# Redesigning an antibody against a CopG family regulator

The starting design is an antibody Fv that sits across helices and strands of its target, a bacterial transcriptional regulator of the CopG family. All structures and binding effects here are computed, not measured, and may be mistaken.

Target: MPVERIGAVGILVERDESAHEINRILSEHRGIVVGRIGVPYRRRNVAVIALIIDGSTDEIGAMTGKLGRLPGVRVKTSLLTK

Starting design: VH: QVQLQQSGAELVRPGTSVKMSCKAAGYTYSMSYMGWIKQRPGHGLEWIGDIHTWLGNINYNEKFKVKATLTADTSSVTAYMQLSSLTSEDSAIYYCTRTLFGLATYWGQGTLVTVSA VL: DIVMTQSPSSLAMSVGQKVTLSCKSSQSLLEEEEGINLLAWYQQKPGQSPKMLVYFASKRMSGVPDRFIGSGSGTDFTLTISSVQAEDLADYFCQQSYDNTLTFGAGTKLELK

Predicted complex (target, then binder):
């Protein structure tokens, strides 16, 4: 049985061409996304999306792997439970 | 690469509301804020606020927070501004802008609002 | 709010003369992580929408003539027109984007003698 983990994922978006694909990937993986908030930061011309996640490390890694391949997108994951 | 087309001039009575639009043509930038700027003779340029067309986040100049309501339609890259409780002080040209790093890089042609009793 | 102070308020010049317009901010506009000044200059000709001439204090927009030169950093910024032409008759505004509330200077009106 896979162990489900609670954590947070930070997504830094530096290039705007990835916005549509980000939305598609997050929708595809909506089963592990507990909550999300997106905040554009005008002064640095970036956007940050923060997620609260609950899923196996394989499921989380599949989502974050896809996101991390997108142009101008950087992803970091912090798992909070064991 | 971006052209901003604003809705036409409005002649309206005091106490009513008006809603104007600004449509971006060309490539859609998901990171673009669509901003609104008021210009009256003798009052220079006043930033009203902006809205992020992808994420929906809105920034208001506190002076306009009660007066103006910003919305957007992400699929058509159209921003809207509604002005409420109109007075003669609201008679102005209202520009929409597309901003990068908060700098108004592209400007629409302006929408003239005339509030006349 | 960041106050943007432009001087002079108006200026009359002859074609071919050098024009220097000043814009001062009440606090630094330098974004230190990127090393950029969050300031732009706009030209507004009579009856027209404003047009950006310069961004990041010194970067000229595509299609803007070389005679328009932006300079400065921190709190003191200058737009220089090296040899004024008849078509440069306009109002000139500076604008900061460092703060959440965006502000413009009051403008400088450039007139020809």
């Amino acid at each position: 049985m896979p162990v489900e983990r609670i954590g947070a994922v930070g997504i830094l978006v530096e290039r705007d061409e990835s916005a549509h694909e980000i939305n598609r990937i997050l929708s595809e993986h909506r089963g592990i996304v507990v909550g999300r908030i997106g905040v554009p930061y005008r002064r640095r011309n970036v956007a940050v999306i923060a997620l609260i996640i609950d899923g196996s490390t394989d499921e989380i890694g599949a989502m974050t792997g896809k996101l991390g391949r997108l142009p101008g997108v950087r992803v970091k994951t912090s798992l909070l439970t064991k | 690469q971006v052209q901003l087309q604003q809705s036409g001039a409005e002649l309206v009575r005091p106490g009513t509301s008006v809603k104007m639009s600004c449509k971006a043509a060309g490539y859609t930038y998901s990171m673009s804020y669509m901003g609104w700027i008021k210009q009256r003779p003798g009052h220079g340029l006043e930033w009203i606020g902006d809205i992020h067309t992808w994420l929906g986040n809105i920034n208001y100049n506190e002076k306009f927070k009660v007066k103006a309501t910003l919305t957007a339609d992400t699929s058509s890259v159209t921003a809207y501004m509604q002005l409420s409780s109109l007075t003669s002080e609201d008679s102005a040209i209202y520009y929409c802008t597309r901003t990068l790093f908060g700098l108004a890089t592209y400007w629409g042609q302006g929408t003239l609002v005339t509030v006349s009793a | 709010d960041i106050v943007m102070t432009q001087s002079p308020s108006s200026l009359a010049m002859s074609v071919g003369q050098k024009v220097t317009l000043s814009c001062k901010s009440s606090q630094s506009l330098l974004e230190e992580e990127e090393g950029i000044n969050l300031l732009a200059w706009y030209q507004q000709k009579p009856g027209q929408s404003p047009k950006m001439l310069v961004y990041f204090a010194s970067k000229r927009m595509s299609g803007v003539p070389d005679r328009f030169i932006g300079s400065g950093s921190g709190t003191d910024f200058t737009l220089t027109i090296s040899s004024v032409q008849a078509e440069d008759l306009a109002d000139y505004f500076c604008q900061q984007s460092y703060d959440n509330t965006l502000t413009f200077g009051a403008g400088t009106k450039l007139e020809l003698k």

Numbering runs sequentially along each chain, and antibody residues are marked heavy or light. Heavy Trp54 lies against target Val13, Ala19, Ile22, Asn23 and Ile49, while its CDR-H2 neighbors cover target Pro40. Heavy Asp50 forms a salt bridge with target Arg42, and the light chain and CDR-H3 meet target Arg43, Arg44 and Asn45. This design is the current lead as we begin.

Step 1. Heavy Y33E/light L38W is predicted to bind far more weakly than the current lead. Heavy Tyr33 packs against target Pro40 and Arg42, and light Leu38 against target Arg43. The variant has no reliable pose. Losing the ring or crowding the leucine's space could be responsible.

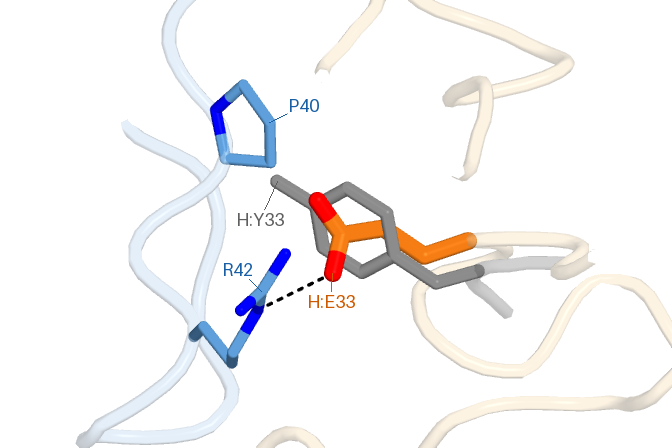
Heavy Y33E by target Pro40 and Arg42, with the old side chain gray, the new one orange and target residues blue. Dashes in these pictures mark polar contacts in a single prediction; only those that persist from model to model count as bonds in the text.

Step 2. What heavy S30G/light L102Y does to predicted binding is weaken it sharply. Heavy Ser30 only grazes target Asp16 and Ala19, whereas light Leu102 rests on target Arg42. No convincing pose emerges. Tyrosine may be too bulky there, though glycine could also loosen CDR-H1.

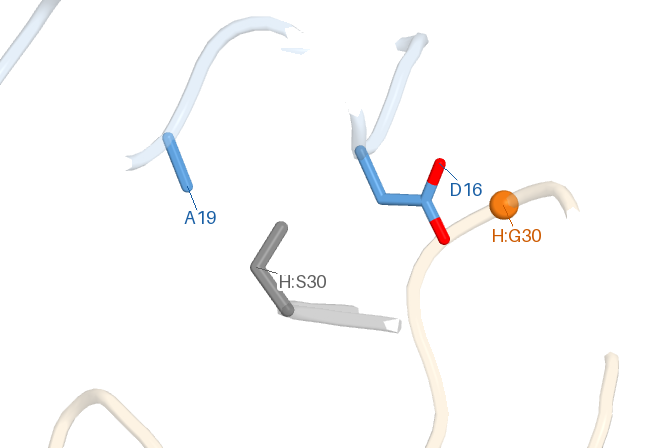
Heavy S30G, laid onto the earlier pose, near target Asp16 and Ala19.

Step 3. For heavy S30D/light D99E, the predicted outcome is a loss of affinity. Light Glu99 keeps the backbone hydrogen bond to target Arg42. Heavy Asp30, however, puts a negative charge close to target Asp16, so repulsion is the likelier cause.

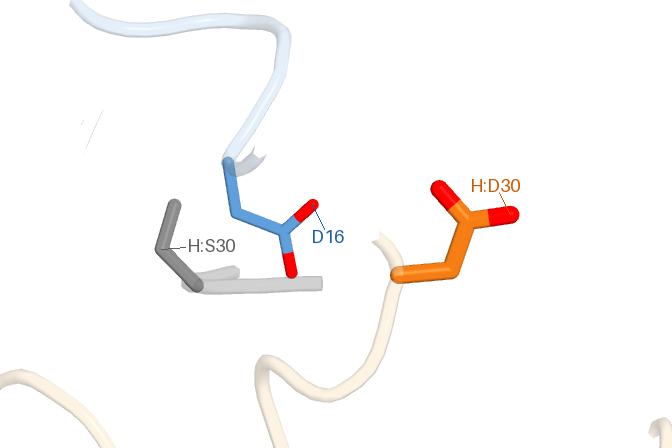
Heavy S30D near target Asp16, with the old binder laid onto the new pose.

Step 4. Looking at heavy Y29N/light L102W, the computed verdict is strongly unfavorable. The pair removes a ring that packs on target Asp16 and adds a larger one beside target Arg42. The variant cannot be placed with confidence, and either replacement could be the cause.

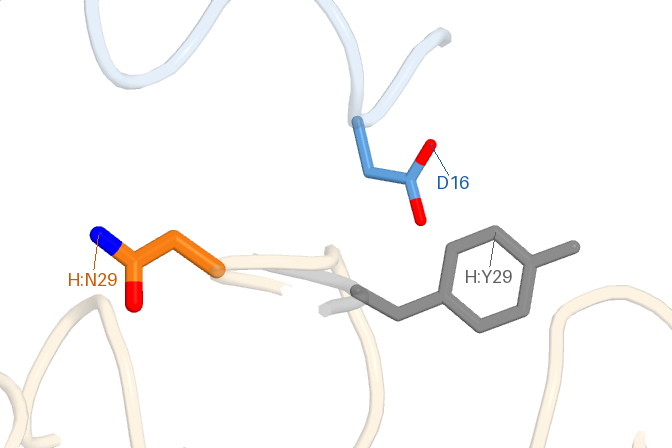
Heavy Y29N, laid onto the earlier pose, beside target Asp16.

Step 5. If I had to sum up the prediction for heavy L55A/light E31D, it'd be much worse. Heavy Leu55 covers target Gly38 and Pro40, and light Glu31 lies along target Arg43. Both side chains get shorter and may no longer reach, though there is no trustworthy pose to check.

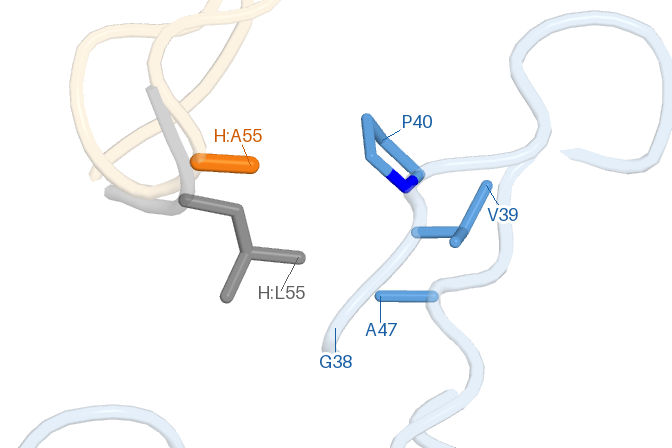
Heavy L55A with target Gly38, Val39, Pro40 and Ala47.

Step 6. Against the current lead, heavy M31G/light Y98M is predicted to be about equivalent. Heavy Met31 packs on target Asp16 and light Tyr98 on target Arg43, and their replacements hardly touch those partners. Neither contact seems essential, but the starting design stays the lead.

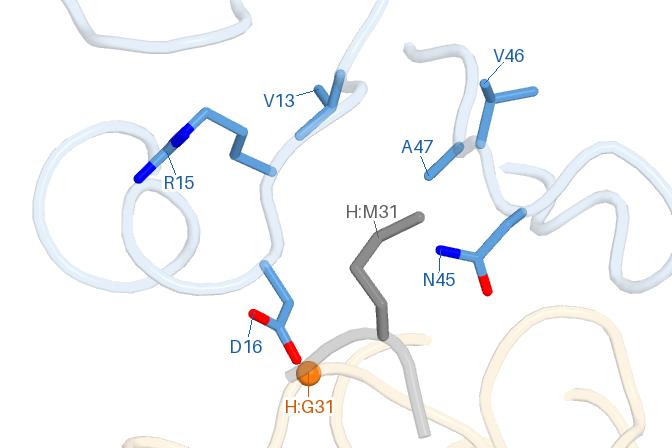
Heavy M31G with target Val13, Arg15 and Asp16.

Step 7. The expected effect of heavy W54V/light E31L is to weaken binding. Heavy Trp54 spans the largely hydrophobic patch around target Ile22 and hydrogen-bonds to target Asn23. Valine is too small to cover as much and cannot make that bond, while the light-chain leucine removes an acid beside target Arg43. The pose is uncertain.

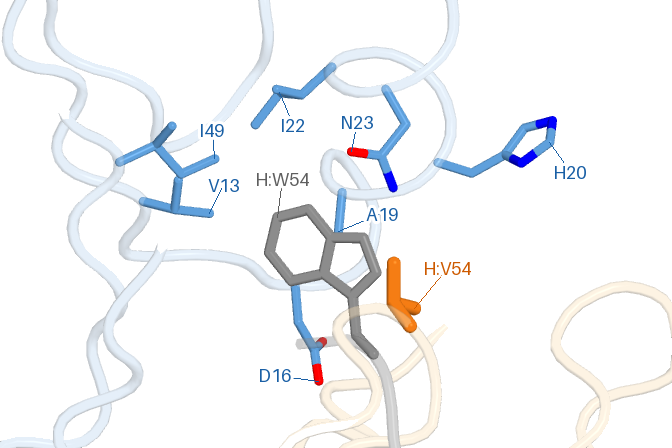
Heavy W54V facing target Val13, Ala19, Ile22, Asn23 and Ile49.

Step 8. For heavy G102D/light Y98F, the prediction is a large loss of affinity. Heavy Gly102 just brushes target Arg42, and light Tyr98 loses only its hydroxyl near target Arg43. No dependable pose results. Since the tyrosine could be replaced in step 6, I suspect CDR-H3 needs glycine's small size or flexibility.

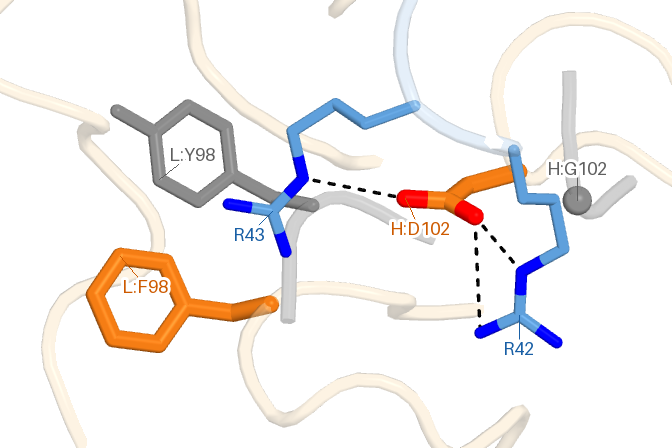
Heavy G102D and light Y98F near target Arg42 and Arg43.

Step 9. Looking at heavy L55F/N57F, the modelled verdict is unfavorable. Heavy Leu55 and Asn57 both lie on target Pro40. Aromatic rings often pack well on proline, but two more may not fit here, and the variant has no clear pose.

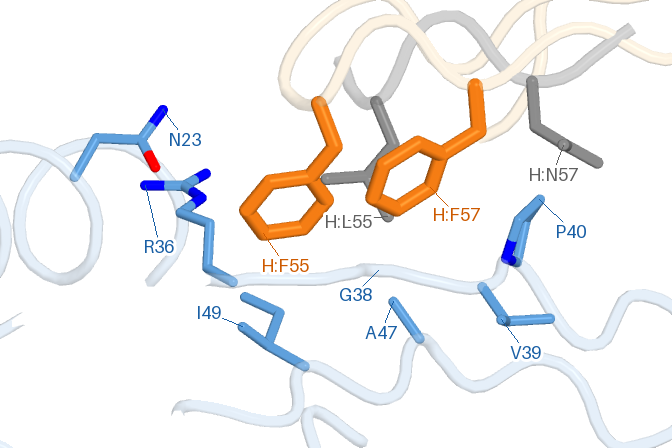
Heavy L55F and N57F around target Gly38, Val39 and Pro40.

Step 10. Summed up, light L38V/Y98S is predicted to be much worse. Both original residues pack against target Arg43, and both replacements are smaller. The pose is unreliable, but shrinking them together plausibly leaves the arginine's long side chain unsupported.

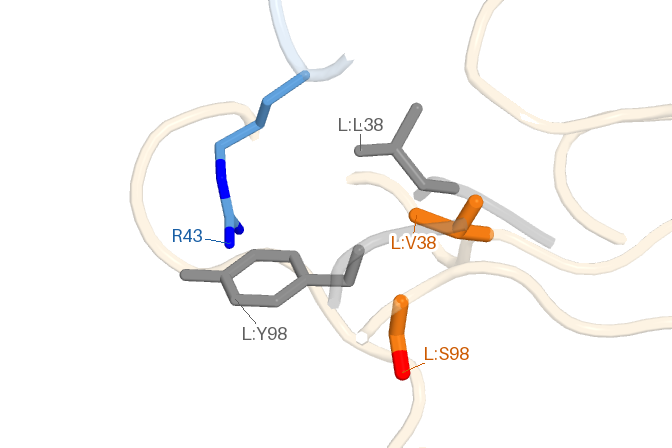
Light L38V and Y98S beside target Arg43.

Step 11. Compared with the current lead, light N100A/L102F is expected to bind far more weakly, and it finds no credible pose. Light Asn100 bonds to target Arg42 through its backbone, which alanine could also do. Suspicion falls on light 102, where an aromatic ring again accompanies a steep drop, though never as the only replacement.

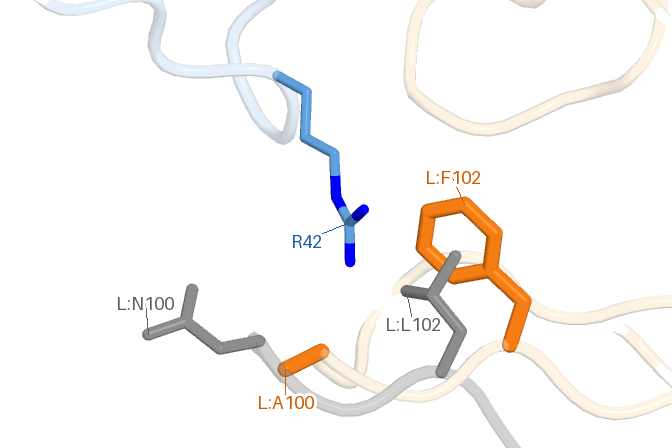
Light N100A and L102F beside target Arg42.

Step 12. What heavy F101W/light E31R does to computed binding is weaken it greatly. Heavy Phe101 packs on target Arg44 and Asn45, with a backbone hydrogen bond to the latter. Tryptophan may be too large there, and light Arg31 brings positive charge toward target Arg43. The pose is too doubtful to separate these explanations.

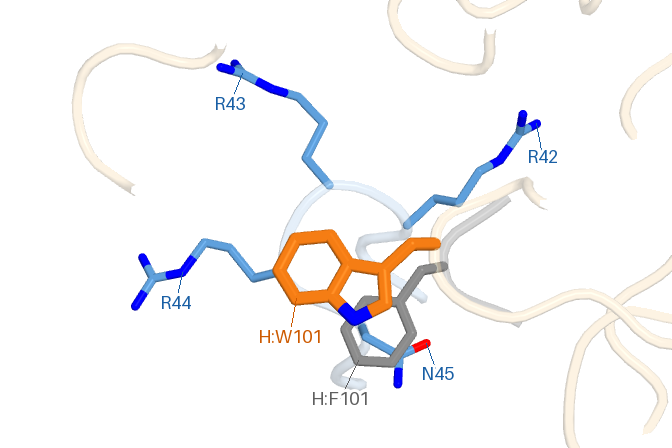
Heavy F101W with target Arg42, Arg43, Arg44 and Asn45.

Step 13. For heavy D50Q/W54M, the predicted outcome is a steep loss of affinity, with no settled pose. Glutamine lacks the charge for the salt bridge to target Arg42. Methionine is hydrophobic, but offers neither tryptophan's broad face nor its ring NH near target Asn23. Either loss could matter.

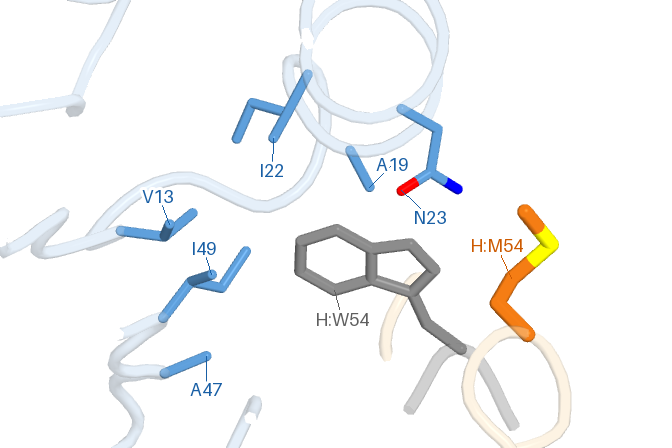
Heavy W54M, laid onto the earlier pose, by target Val13, Ala19, Ile22, Asn23 and Ile49.

Step 14. Looking at heavy Y33W/light E33A, the predicted verdict is favorable. Heavy Trp33 packs on target Pro40 and Arg42 as the tyrosine did, while light Ala33 gives up most of the glutamate's contact with target Arg44. The broader ring may cover the proline and arginine better, though its effect is not isolated. Both replacements carry forward into the current lead.

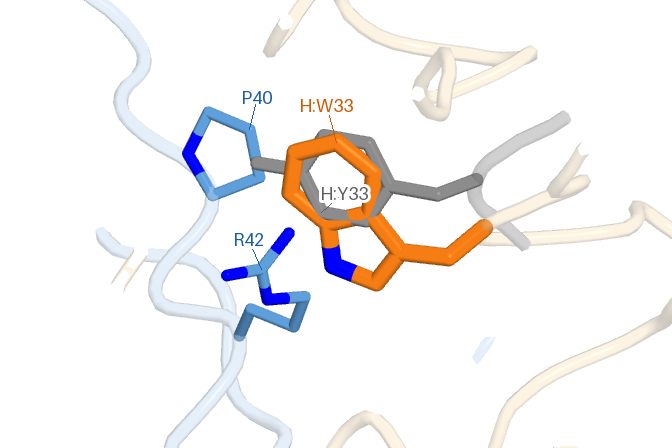
Heavy Y33W against target Pro40 and Arg42.

Step 15. If I had to sum up the forecast for heavy H52I/light L38D, it'd be far worse. Heavy His52 rests on target Pro40, and light Leu38 on target Arg43. No firm pose is found. Aspartate complements arginine's charge, but the results for tryptophan and valine also fit a need for leucine's shape. The lost histidine ring may contribute too.

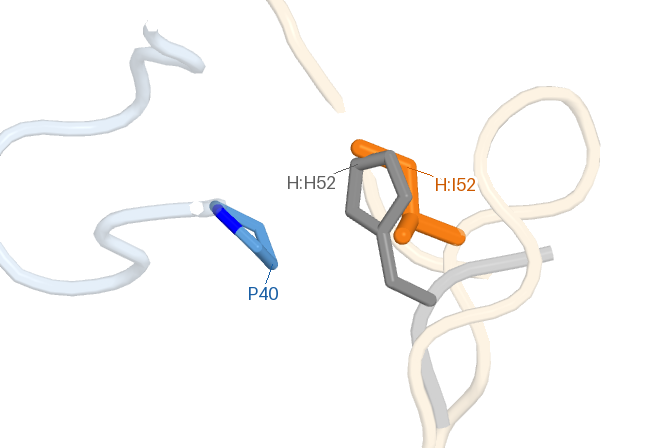
Heavy H52I beside target Pro40.

Step 16. Against the current lead, heavy L55I/light N100K is predicted to be weaker. Heavy Ile55 still packs on target Gly38 and Pro40, light Lys100 keeps the backbone bond to target Arg42, and heavy Met31 gains contact with target Arg15. These contacts don't explain the loss, though lysine's charge may be unwelcome near the arginines.

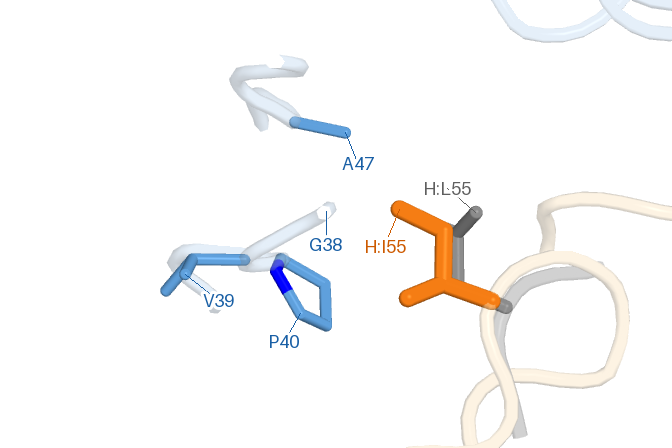
Heavy L55I with target Gly38, Val39, Pro40 and Ala47.

Step 17. What heavy L100Y/F101Y does to predicted binding is strengthen it. Heavy Tyr100 packs on target Asn45, which the leucine scarcely reached. Heavy Tyr101 keeps the phenylalanine's packing and backbone bond, and light Glu31 gains a salt bridge with target Arg44. The added packing and charge pairing may both help. This becomes the current lead.

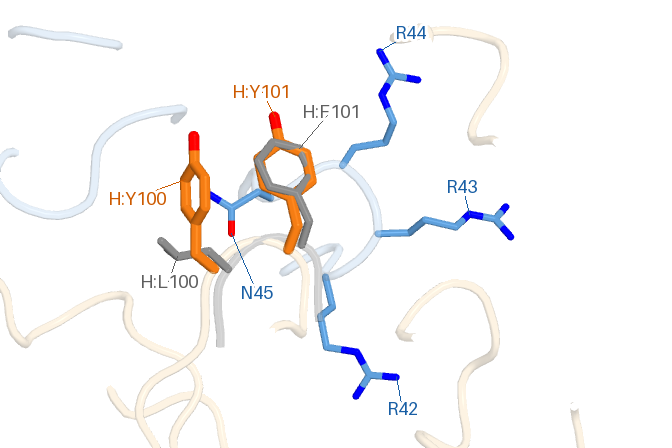
Heavy L100Y and F101Y with target Arg42, Arg43, Arg44 and Asn45.

Step 18. For heavy W54D/light L102W, the predicted outcome is a large loss of affinity, without a reliable pose. Aspartate puts a small, charged group where tryptophan covers target Val13, Ile22 and Ile49, and light 102 again gets bulkier beside target Arg42. Both plausibly hurt, and the lead is unchanged.

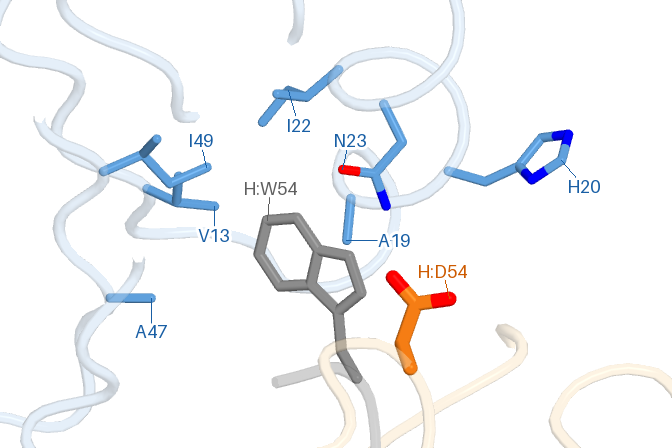
Heavy W54D facing target Val13, Ala19, Ile22, Asn23 and Ile49.

The best design overall comes from step 17 and carries heavy Y33W/L100Y/F101Y with light E33A. It is predicted to bind far better than the start, with moderate confidence in its interface. That interface also includes salt bridges from heavy Arg98 to target Asp16 and from light Glu34 to target Arg44.

Final design: VH: QVQLQQSGAELVRPGTSVKMSCKAAGYTYSMSWMGWIKQRPGHGLEWIGDIHTWLGNINYNEKFKVKATLTADTSSVTAYMQLSSLTSEDSAIYYCTRTYYGLATYWGQGTLVTVSA VL: DIVMTQSPSSLAMSVGQKVTLSCKSSQSLLEEAEGINLLAWYQQKPGQSPKMLVYFASKRMSGVPDRFIGSGSGTDFTLTISSVQAEDLADYFCQQSYDNTLTFGAGTKLELK

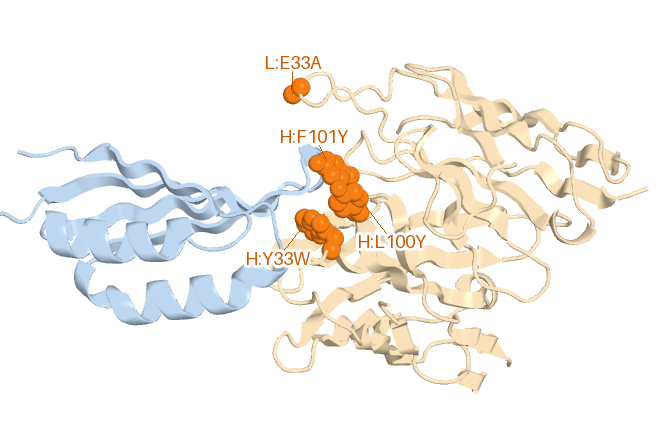
The final complex, with the target pale blue, the binder pale orange and side chains that differ from the start as orange spheres.

So what does this target want? Every step changes two residues, so the preferences at single positions are inferences. The predictions favor tryptophan at heavy 54 for the hydrophobic patch and target Asn23, tryptophan at heavy 33 over target Pro40 and Arg42, and tyrosines at heavy 100 and 101 by target Asn45. Around the proline, they favor keeping heavy His52, Leu55 and Asn57. The target's arginines appear to suit well-placed acids, notably heavy Asp50 and light Glu31, along with leucines at light 38 and 102 and backbone bonds from light 99 and 100.

The predictions argue against smaller residues at heavy 54, aromatic rings at light 102, an acid at heavy 30 near target Asp16, and positive charge facing the arginines. Adding acids is not enough, either: the variants with new ones at heavy 33, heavy 102 or light 38 are all predicted to bind much more weakly, which suggests that shape has to fit before charge can help.